# Shaping a minibinder against an Rrf2 family regulator

The target is an Rrf2 family transcriptional regulator from a Chloroflexota bacterium, possibly just one domain of the protein.

Target sequence: MRMRFSMKTEYGVRAALELAGNAGRGALQSGEIARRQGIPGPFLDQVLMTLRRAGLVSSTRGPHGGHELARRPDQIRLDQVIACLEGNGLRSRQEDGAGAGDSQVLAQVTERAEQAAREVFASHTLADCLRLRRAESRVFHGIFHSAPANRKDA

Starting minibinder, 89 residues: MSEEERREALIKRLEEILKEFEEAEDEDDEDKAMKALAEAVAEAIEAGGDYSPDVRALLKKLFQMLFEGAPAEDIIKALKELIEALKKE

Predicted starting complex, target first:
């Protein structure tokens, strides 16, 4: 089973990571975010609005304006970004129409799996995600040129 | 720049994307088709007013369905409606 995010959530997380990578270097204009991440402009505009309304992004108009994270990358957790993009993203199906026995067991186990996923997202800040991205890039390049501290394949 | 040429190019692109949906074998294939459709729809919306109100409404409908993650069956149906509307112009 593979976890799939809506296009809204995928683009929103990628936009947030782009802003996190630019933290401390001024605001980015939406066109630059769109170009760097390959996000269609109209979708990015709605994502940035959602992130701004959630207090995760700050926006400034004008020729030197743009978008930036409202807090440092190490102060924004991945679950906070996902939650605002999915709405009630991890909302449970309150539903009682299902059968009582084995359907209830499946629902309980599914809810525990969803909770475990939420805990993983909550344990990573945007800064952590940037470190994962950089570590993957360095390990992959290290395979071609040396074998010292870069032990892992990949 | 001819409106007819832009319309025909969009129709051809949307038909290619519809074929990608029909040939999709797994969720990764569907995701690629969804993203290609999102790009085509976004470009058509940004191009603005060469399209009829009916076509623009279908573009906006499809845009929202893609953004919110509607089921692929619903996306394909809306895509077919958009293609038909474009061909009637």
């Amino acid at each position: 089973m593979r976890m799939r995010f809506s296009m809204k959530t995928e683009y929103g997380v990628r936009a947030a990571l782009e802003l996190a990578g630019n933290a401390g270097r001024g605001a980015l204009q939406s066109g630059e975010i769109a170009r760097r991440q390959g996000i269609p402009g109209p979708f990015l505009d709605q994502v940035l609005m959602t992130l701004r309304r959630a207090g995760l992004v700050s926006s400034t108009r004008g020729p030197h304006g743009g978008h930036e994270l409202a807090r440092r990358p190490d102060q924004i957790r991945l679950d906070q970004v996902i939650a605002c993009l999915e709405g009630n993203g991890l909302r449970s199906r309150q539903e009682d129409g299902a059968g009582a026995g084995d359907s209830q067991v499946l629902a309980q186990v599914t809810e525990r799996a969803e909770q475990a996923a939420r805990e993983v997202f909550a344990s990573h800040t945007l800064a952590d995600c940037l470190r994962l991205r950089r570590a993957e890039s360095r390990v992959f390049h290290g395979i071609f040129h040396s074998a010292p501290a870069n032990r892992k394949d990949a | 720049m001819s409106e007819e040429e832009r319309r025909e190019a969009l129709i051809k692109r949307l038909e290619e994307i519809l074929k990608e949906f029909e040939e999709a074998e797994d969720e990764d294939d569907e995701d690629k088709a969804m993203k290609a459709l999102a790009e085509a729809v976004a470009e058509a919306i940004e191009a603005g007013g060469d399209y009829s109100p009916d076509v623009r409404a279908l573009l906006k409908k499809l845009f929202q369905m893609l953004f919110e993650g509607a089921p692929a069956e619903d996306i394909i149906k809306a895509l077919k409606e958009l293609i038909e509307a474009l061909k009637k112009e």

The target's site has two parts. One, near the N-terminus, includes loop residues Arg2 and Arg4 and helical residues Met7, Lys8, Glu10 and Tyr11. The other runs from a loop bearing Gly38 and Pro40 into a helix bearing Pro42, Phe43, Gln46 and Val47. The binder faces both with its second and third helices.

Each variant is built on the best design so far, called the parent. All structures and effects on binding come from computational prediction, not measurement.

## 1. Lys35Thr + Ala38Met

Lys35Thr + Ala38Met leaves the design an about equally good binder, by prediction. In helix 2, Thr35 gives up lysine's salt bridge to target Glu10 and only grazes target Tyr11, while Met38 rests against target Met7 and Phe43, as alanine does. Binder Leu66 loses its contact with target Phe43, and binder Phe67 its backbone hydrogen bond to target Lys8. The substitutions may be individually neutral or may cancel. The parent stays.

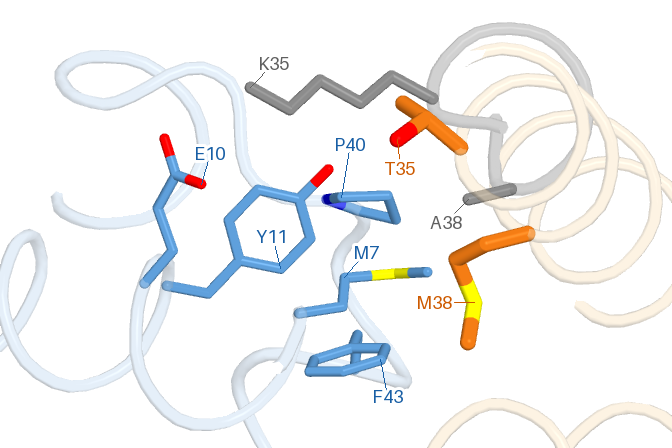
Lys35Thr + Ala38Met, with old side chains in gray, new ones in orange, and target Met7, Glu10, Tyr11, Pro40 and Phe43 in blue. In every panel, a dashed line is a polar contact in that particular model; only those that persist from model to model count as bonds in the text.

## 2. Ala38Glu

With Ala38Glu, predicted affinity for the target falls sharply. Glutamate meets the same target residues as alanine, Met7 and Phe43, and the backbone hydrogen bond to target Lys8 disappears again. Since the previous variant tolerates that loss, the likelier cost is stripping water from a carboxylate to set it against nonpolar side chains. Alanine is retained.

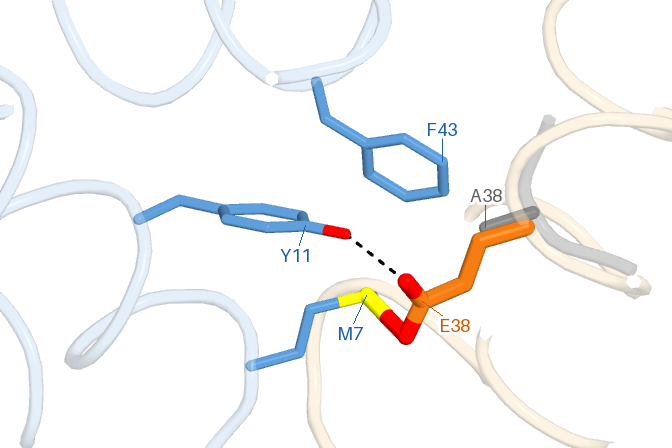
Ala38Glu beside target Met7, Tyr11 and Phe43.

## 3. Glu3Gln

Against the parent, the Glu3Gln variant roughly ties on computed affinity. Neither side chain at this helix 1 position makes lasting contact with the target, so removing the charge probably matters little. The parent is unchanged.

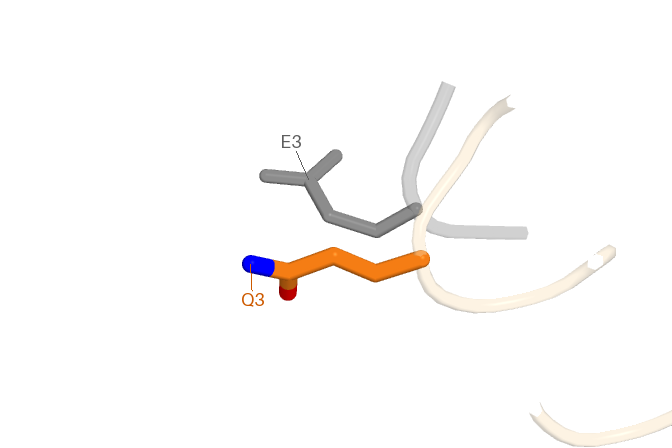
Glu3Gln, with no target residue near enough to draw.

## 4. Glu39His + Ala42Gly

For this binder, Glu39His + Ala42Gly is predicted to help binding. In helix 2, Glu39 only brushes target Pro40, whereas His39 lies against it and hydrogen-bonds to the backbone of target Gly38. Histidine suits such a loop, offering both a flat ring and a hydrogen-bond donor. Gly42 gives up most of alanine's contact with target Pro42, and the backbone bond to target Lys8 is lost.

The histidine contacts are an attractive explanation, but glycine may also let the helix settle closer, and neither change is tested alone. The pair is carried forward as the new parent.

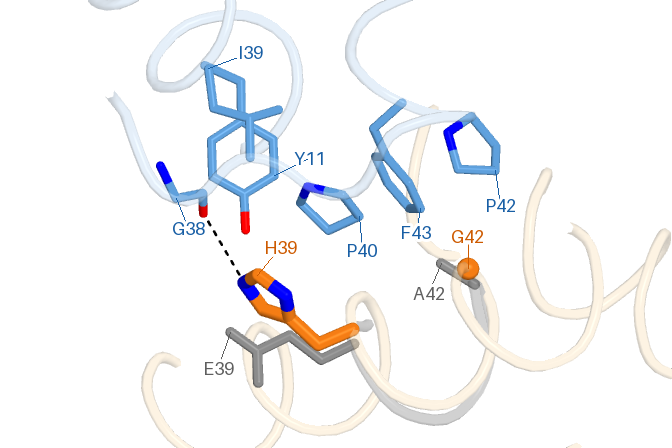
Glu39His + Ala42Gly with target Tyr11, Gly38, Ile39, Pro40, Pro42 and Phe43.

## 5. Leu66Trp

The Leu66Trp form is expected to grip the target far less tightly. Leu66, in helix 3, sits against target Phe43. With tryptophan there, the binder cannot be placed reliably, so there are no new contacts to interpret. The large indole ring may simply not fit. Leucine stays.

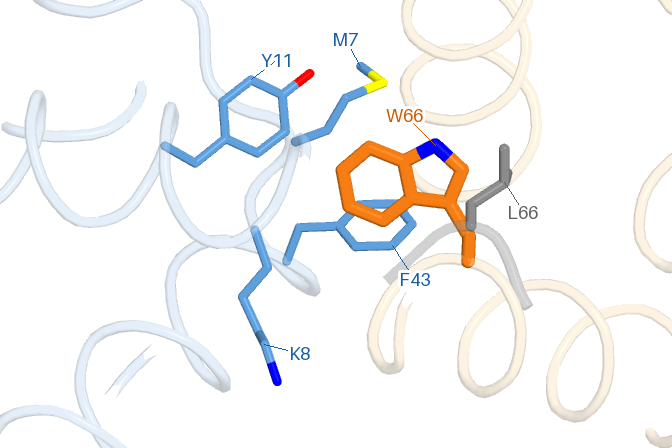
Leu66Trp with target Met7, Lys8, Tyr11 and Phe43.

## 6. Phe63Val

Phe63Val makes the design a stronger binder in the prediction. From helix 3, phenylalanine reaches target Pro42, Phe43 and Gln46, while valine reaches only Pro42. Binder Leu66 gains contact with target Met7, although binder Ala38 loses target Phe43 and binder Glu68 loses a salt bridge to target Lys8.

These contacts do not readily explain the gain. Perhaps a smaller hydrophobic side chain lets the helix seat more comfortably. Val63 joins the parent.

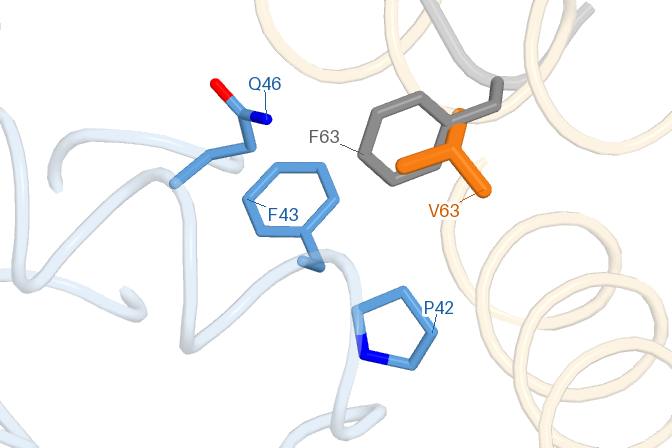
Phe63Val facing target Pro42, Phe43 and Gln46.

## 7. Lys35Tyr

With Lys35Tyr, modelled affinity stays about where it was. Lysine touches target Met7 and pairs with target Glu10. Tyrosine forgoes the salt bridge but lies across target Met7, Glu10 and Tyr11, and this broader packing plausibly compensates. Binder His39 also loses a contact with target Ile39. Lysine is kept.

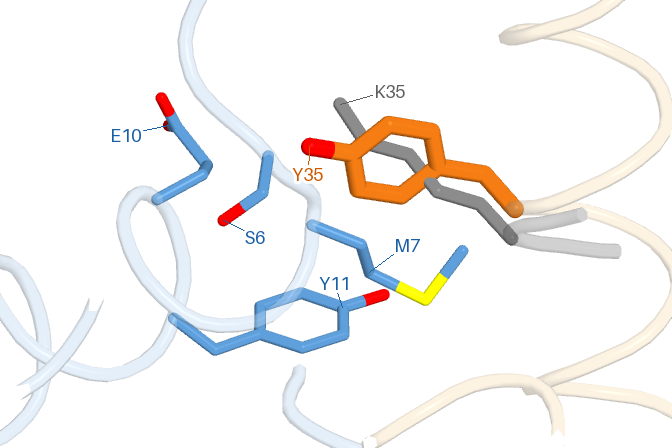
Lys35Tyr near target Ser6, Met7, Glu10 and Tyr11.

## 8. Met34Asp + Phe67Arg

Against the parent, the Met34Asp + Phe67Arg variant loses heavily on predicted affinity. Binder position 34 only skims target Met7 with either residue. In helix 3, Phe67 contacts target Lys8, Phe43, Gln46 and Val47, of which arginine keeps just Phe43 and Gln46. Binder Val63 loses target Pro42, and like charges draw together: binder Asp31 with target Glu10, and binder Lys35 with target Arg14.

Both substitutions replace a hydrophobic residue with a charged one, so either could be responsible. Neither is kept.

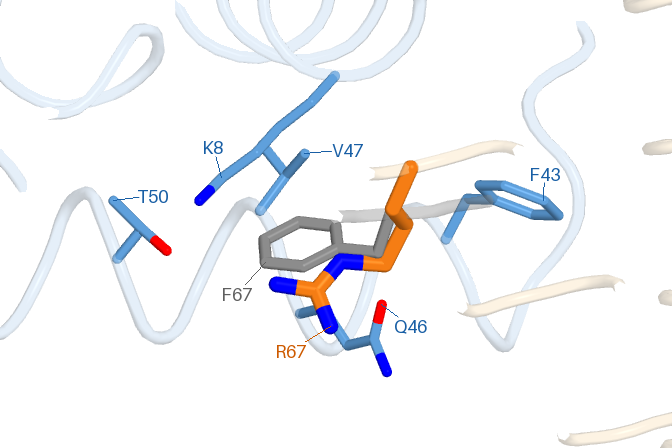
Phe67Arg with target Lys8, Phe43, Gln46, Val47 and Thr50.

## 9. Phe67His

For this binder, Phe67His hinders computed binding. Histidine still contacts target Lys8, Phe43 and Gln46, adding a hydrogen bond to the last, but no longer reaches Val47. Binder Ala38, Val63 and Leu66 all gain contact with target Phe43. The loss despite these additions suggests that position 67 prefers a nonpolar side chain. The parent stands.

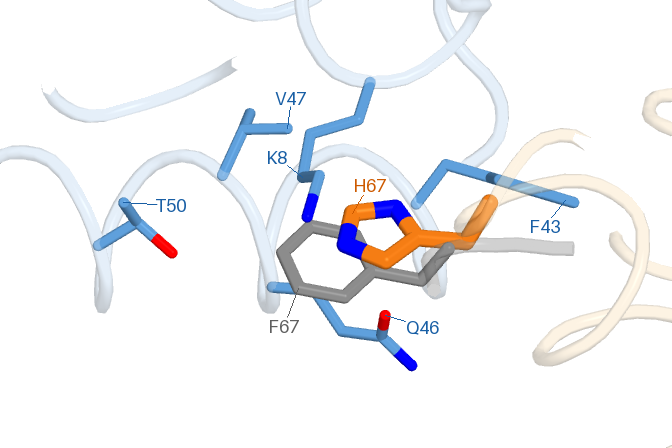
Phe67His among target Lys8, Phe43, Gln46, Val47 and Thr50.

## 10. Ser2Thr

The Ser2Thr form is predicted to grip the target about as tightly as the parent. The position lies in a loop at the binder's N-terminus, where neither residue engages the target consistently. Serine remains.

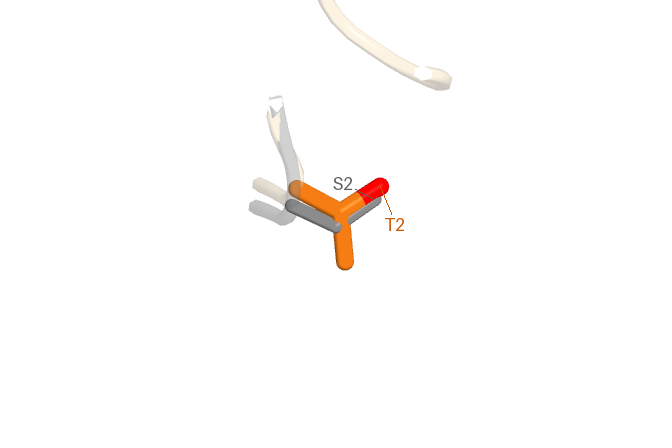
Ser2Thr, with no target residue within drawing range.

## 11. Glu27Asp + Ala38Val

Glu27Asp + Ala38Val yields a binder of much the same predicted strength. In helix 2, Glu27 holds target Arg4 through packing, a salt bridge and a backbone hydrogen bond, none of which the shorter aspartate maintains. Val38 extends alanine's contact with target Met7 to Pro40 and Phe43, while binder His39 loses its bond to target Gly38. Added nonpolar contact may offset the polar losses. The pair is not carried forward.

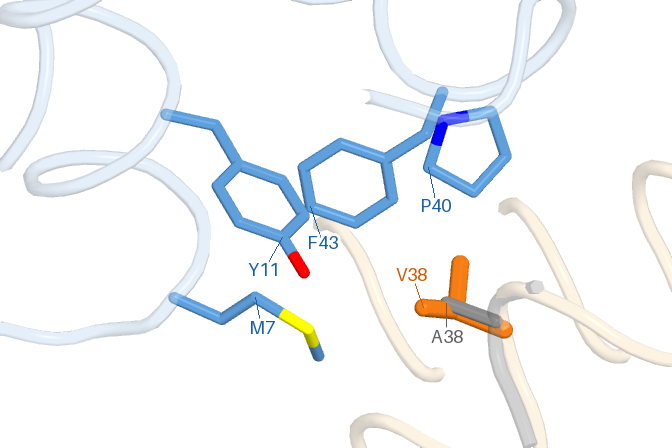
Ala38Val beside target Met7, Tyr11, Pro40 and Phe43.

## 12. Asp31Asn

With Asp31Asn, expected affinity hardly moves. Asp31, in helix 2, forms a salt bridge with target Arg4, which neutral asparagine scarcely reaches. That bridge appears dispensable, perhaps because binder Glu27 and Asp28 supply negative charge nearby. Aspartate stays.

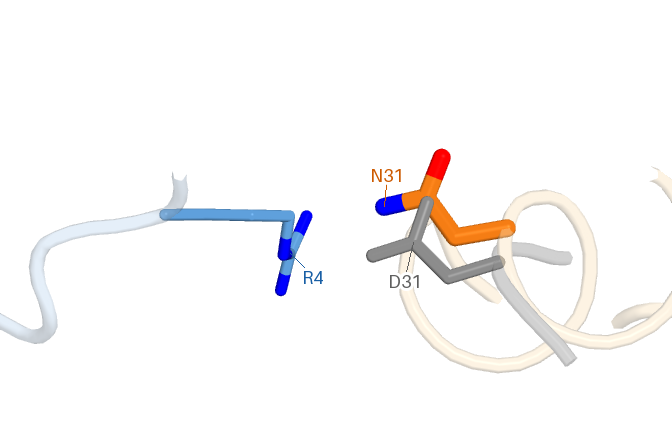
Asp31Asn next to target Arg4.

## 13. Glu27Gln + Leu66Phe

Against the parent, the Glu27Gln + Leu66Phe variant loses by a wide margin on modelled affinity. Gln27 still leans on target Arg4, without the salt bridge or backbone hydrogen bond. Phe66 keeps leucine's contact with target Met7 and adds target Phe43.

Variant 11 tolerates losing the Glu27 contacts, and tryptophan at 66 fares badly, so crowding at 66 is the likelier cause, though this pair cannot establish it. Both substitutions are dropped.

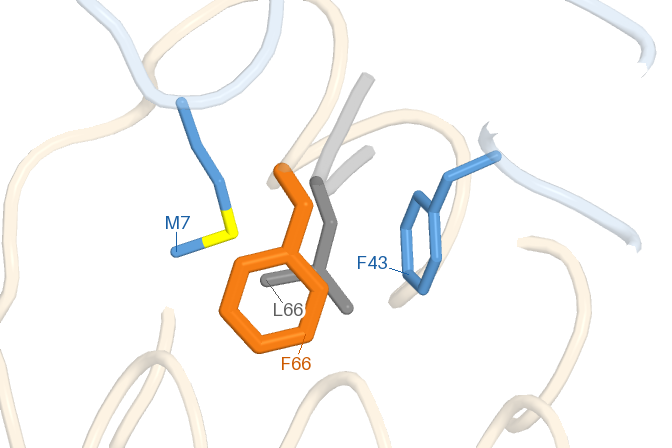
Leu66Phe with target Met7 and Phe43.

## 14. Lys35Gln

For this binder, Lys35Gln is predicted to hinder binding. Glutamine touches and hydrogen-bonds to target Tyr11, but abandons lysine's contacts with target Met7 and Glu10. Tyrosine, which ties, retains contact with both, suggesting that they matter. Threonine ties without them, but in an earlier parent and alongside Met38, which may compensate. Lys35 remains.

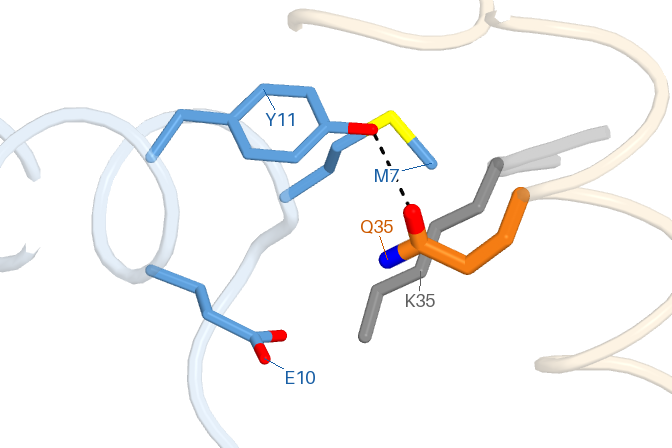
Lys35Gln near target Met7, Glu10 and Tyr11.

## 15. Gly42Val

The Gly42Val form grips the target much less tightly in the prediction. Where glycine just grazes target Pro42, valine presses on both Pro40 and Pro42. Meanwhile, binder Ile45 and Val63 lose target Pro42, and binder Lys35 approaches the like-charged target Arg14. The branched side chain probably acts as a wedge against the rigid prolines, making contacts at its neighbors' expense. Glycine is retained.

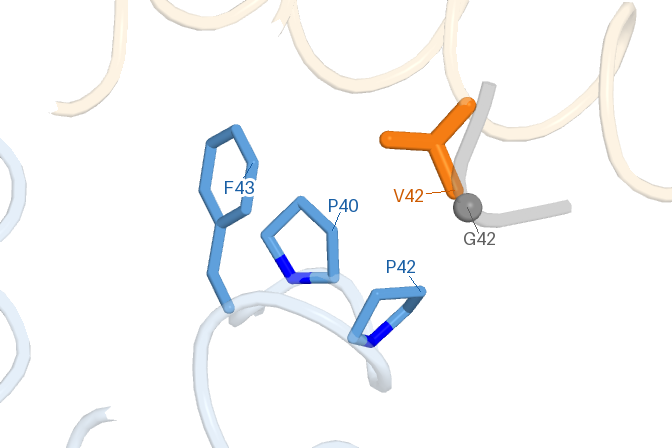
Gly42Val facing target Pro40, Pro42 and Phe43.

## 16. Phe67Leu

Phe67Leu leaves the design a stronger predicted binder. Leucine gives up target Val47 but keeps Lys8, Phe43 and Gln46, and the backbone-to-backbone hydrogen bond with target Lys8 returns. Binder Ala38, Val63 and Leu66 gain contact with target Phe43, while Val63 leaves target Pro42 and binder Asp28 loses its bridge to target Arg4.

Histidine brings the same gathering around target Phe43, so that alone cannot explain the gain. More likely, leucine stays nonpolar while being compact enough for the backbones to meet. Leu67 enters the parent.

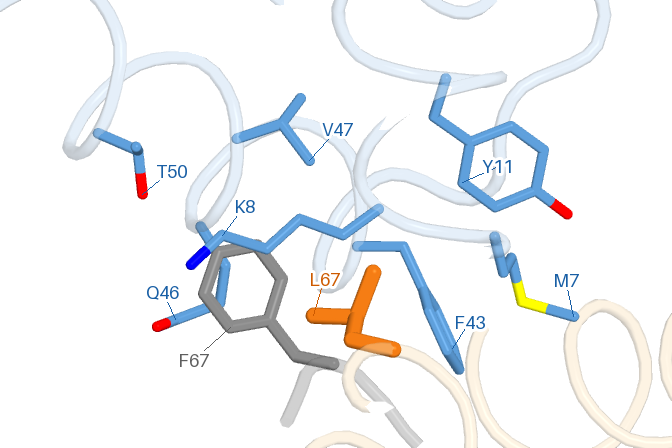
Phe67Leu with target Met7, Lys8, Tyr11, Phe43, Gln46, Val47 and Thr50.

## 17. Glu27Asp

With Glu27Asp, computed affinity is essentially unchanged. Aspartate still touches target Arg4 but lacks glutamate's salt bridge, again suggesting that a single bridge to this loop arginine adds little. The parent is kept.

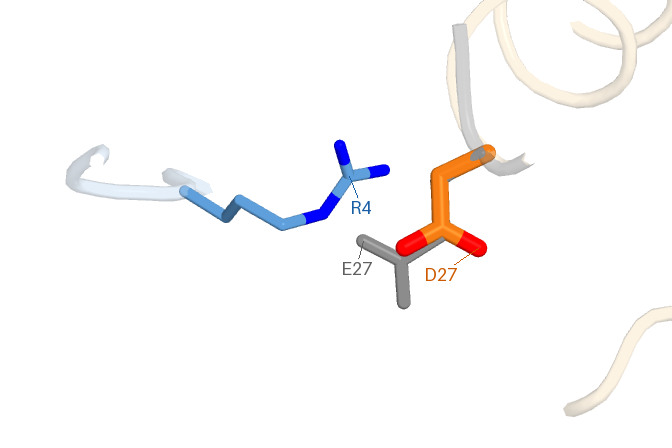
Glu27Asp beside target Arg4.

## The final design and what the target wants

The best design is variant 16, carrying Glu39His + Ala42Gly + Phe63Val + Phe67Leu. It is predicted to bind far better than the starting design, and its interface is modelled with confidence.

Final sequence: MSEEERREALIKRLEEILKEFEEAEDEDDEDKAMKALAHAVGEAIEAGGDYSPDVRALLKKLVQMLLEGAPAEDIIKALKELIEALKKE

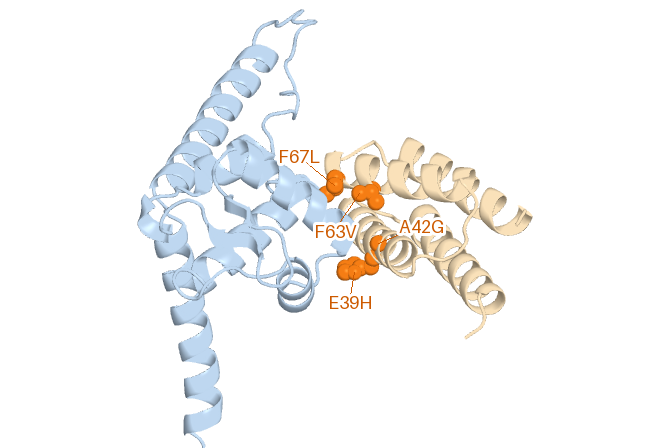
The final complex, with the target in pale blue, the binder in pale orange and side chains that differ from the start as orange spheres.

The predictions favor modestly sized nonpolar side chains around target Met7 and Phe43, supplied by binder Ala38, Val63, Leu66 and Leu67, with Leu67 also making a backbone bond to target Lys8. Along the target's Gly38 to Pro42 stretch, they favor binder His39 and Gly42 as a pair, with binder Ile45 and Glu46 resting on target Pro42.

Polar contacts surround this core. Binder position 35 does well with lysine or tyrosine, both of which reach target Met7 and Glu10. Binder Gln64 bonds to target Gln46 and binder Glu68 pairs with target Lys8, though neither is varied. Acidic binder residues face target Arg2 and Arg4, but the bridge from either position 27 or 31 appears expendable.

The predictions disfavor glutamate at binder position 38, valine at 42, glutamine at 35, polar residues at 67, and bulky aromatics at 63 and 66. At this site, they favor a compact hydrophobic fit over larger side chains that merely touch more of the target.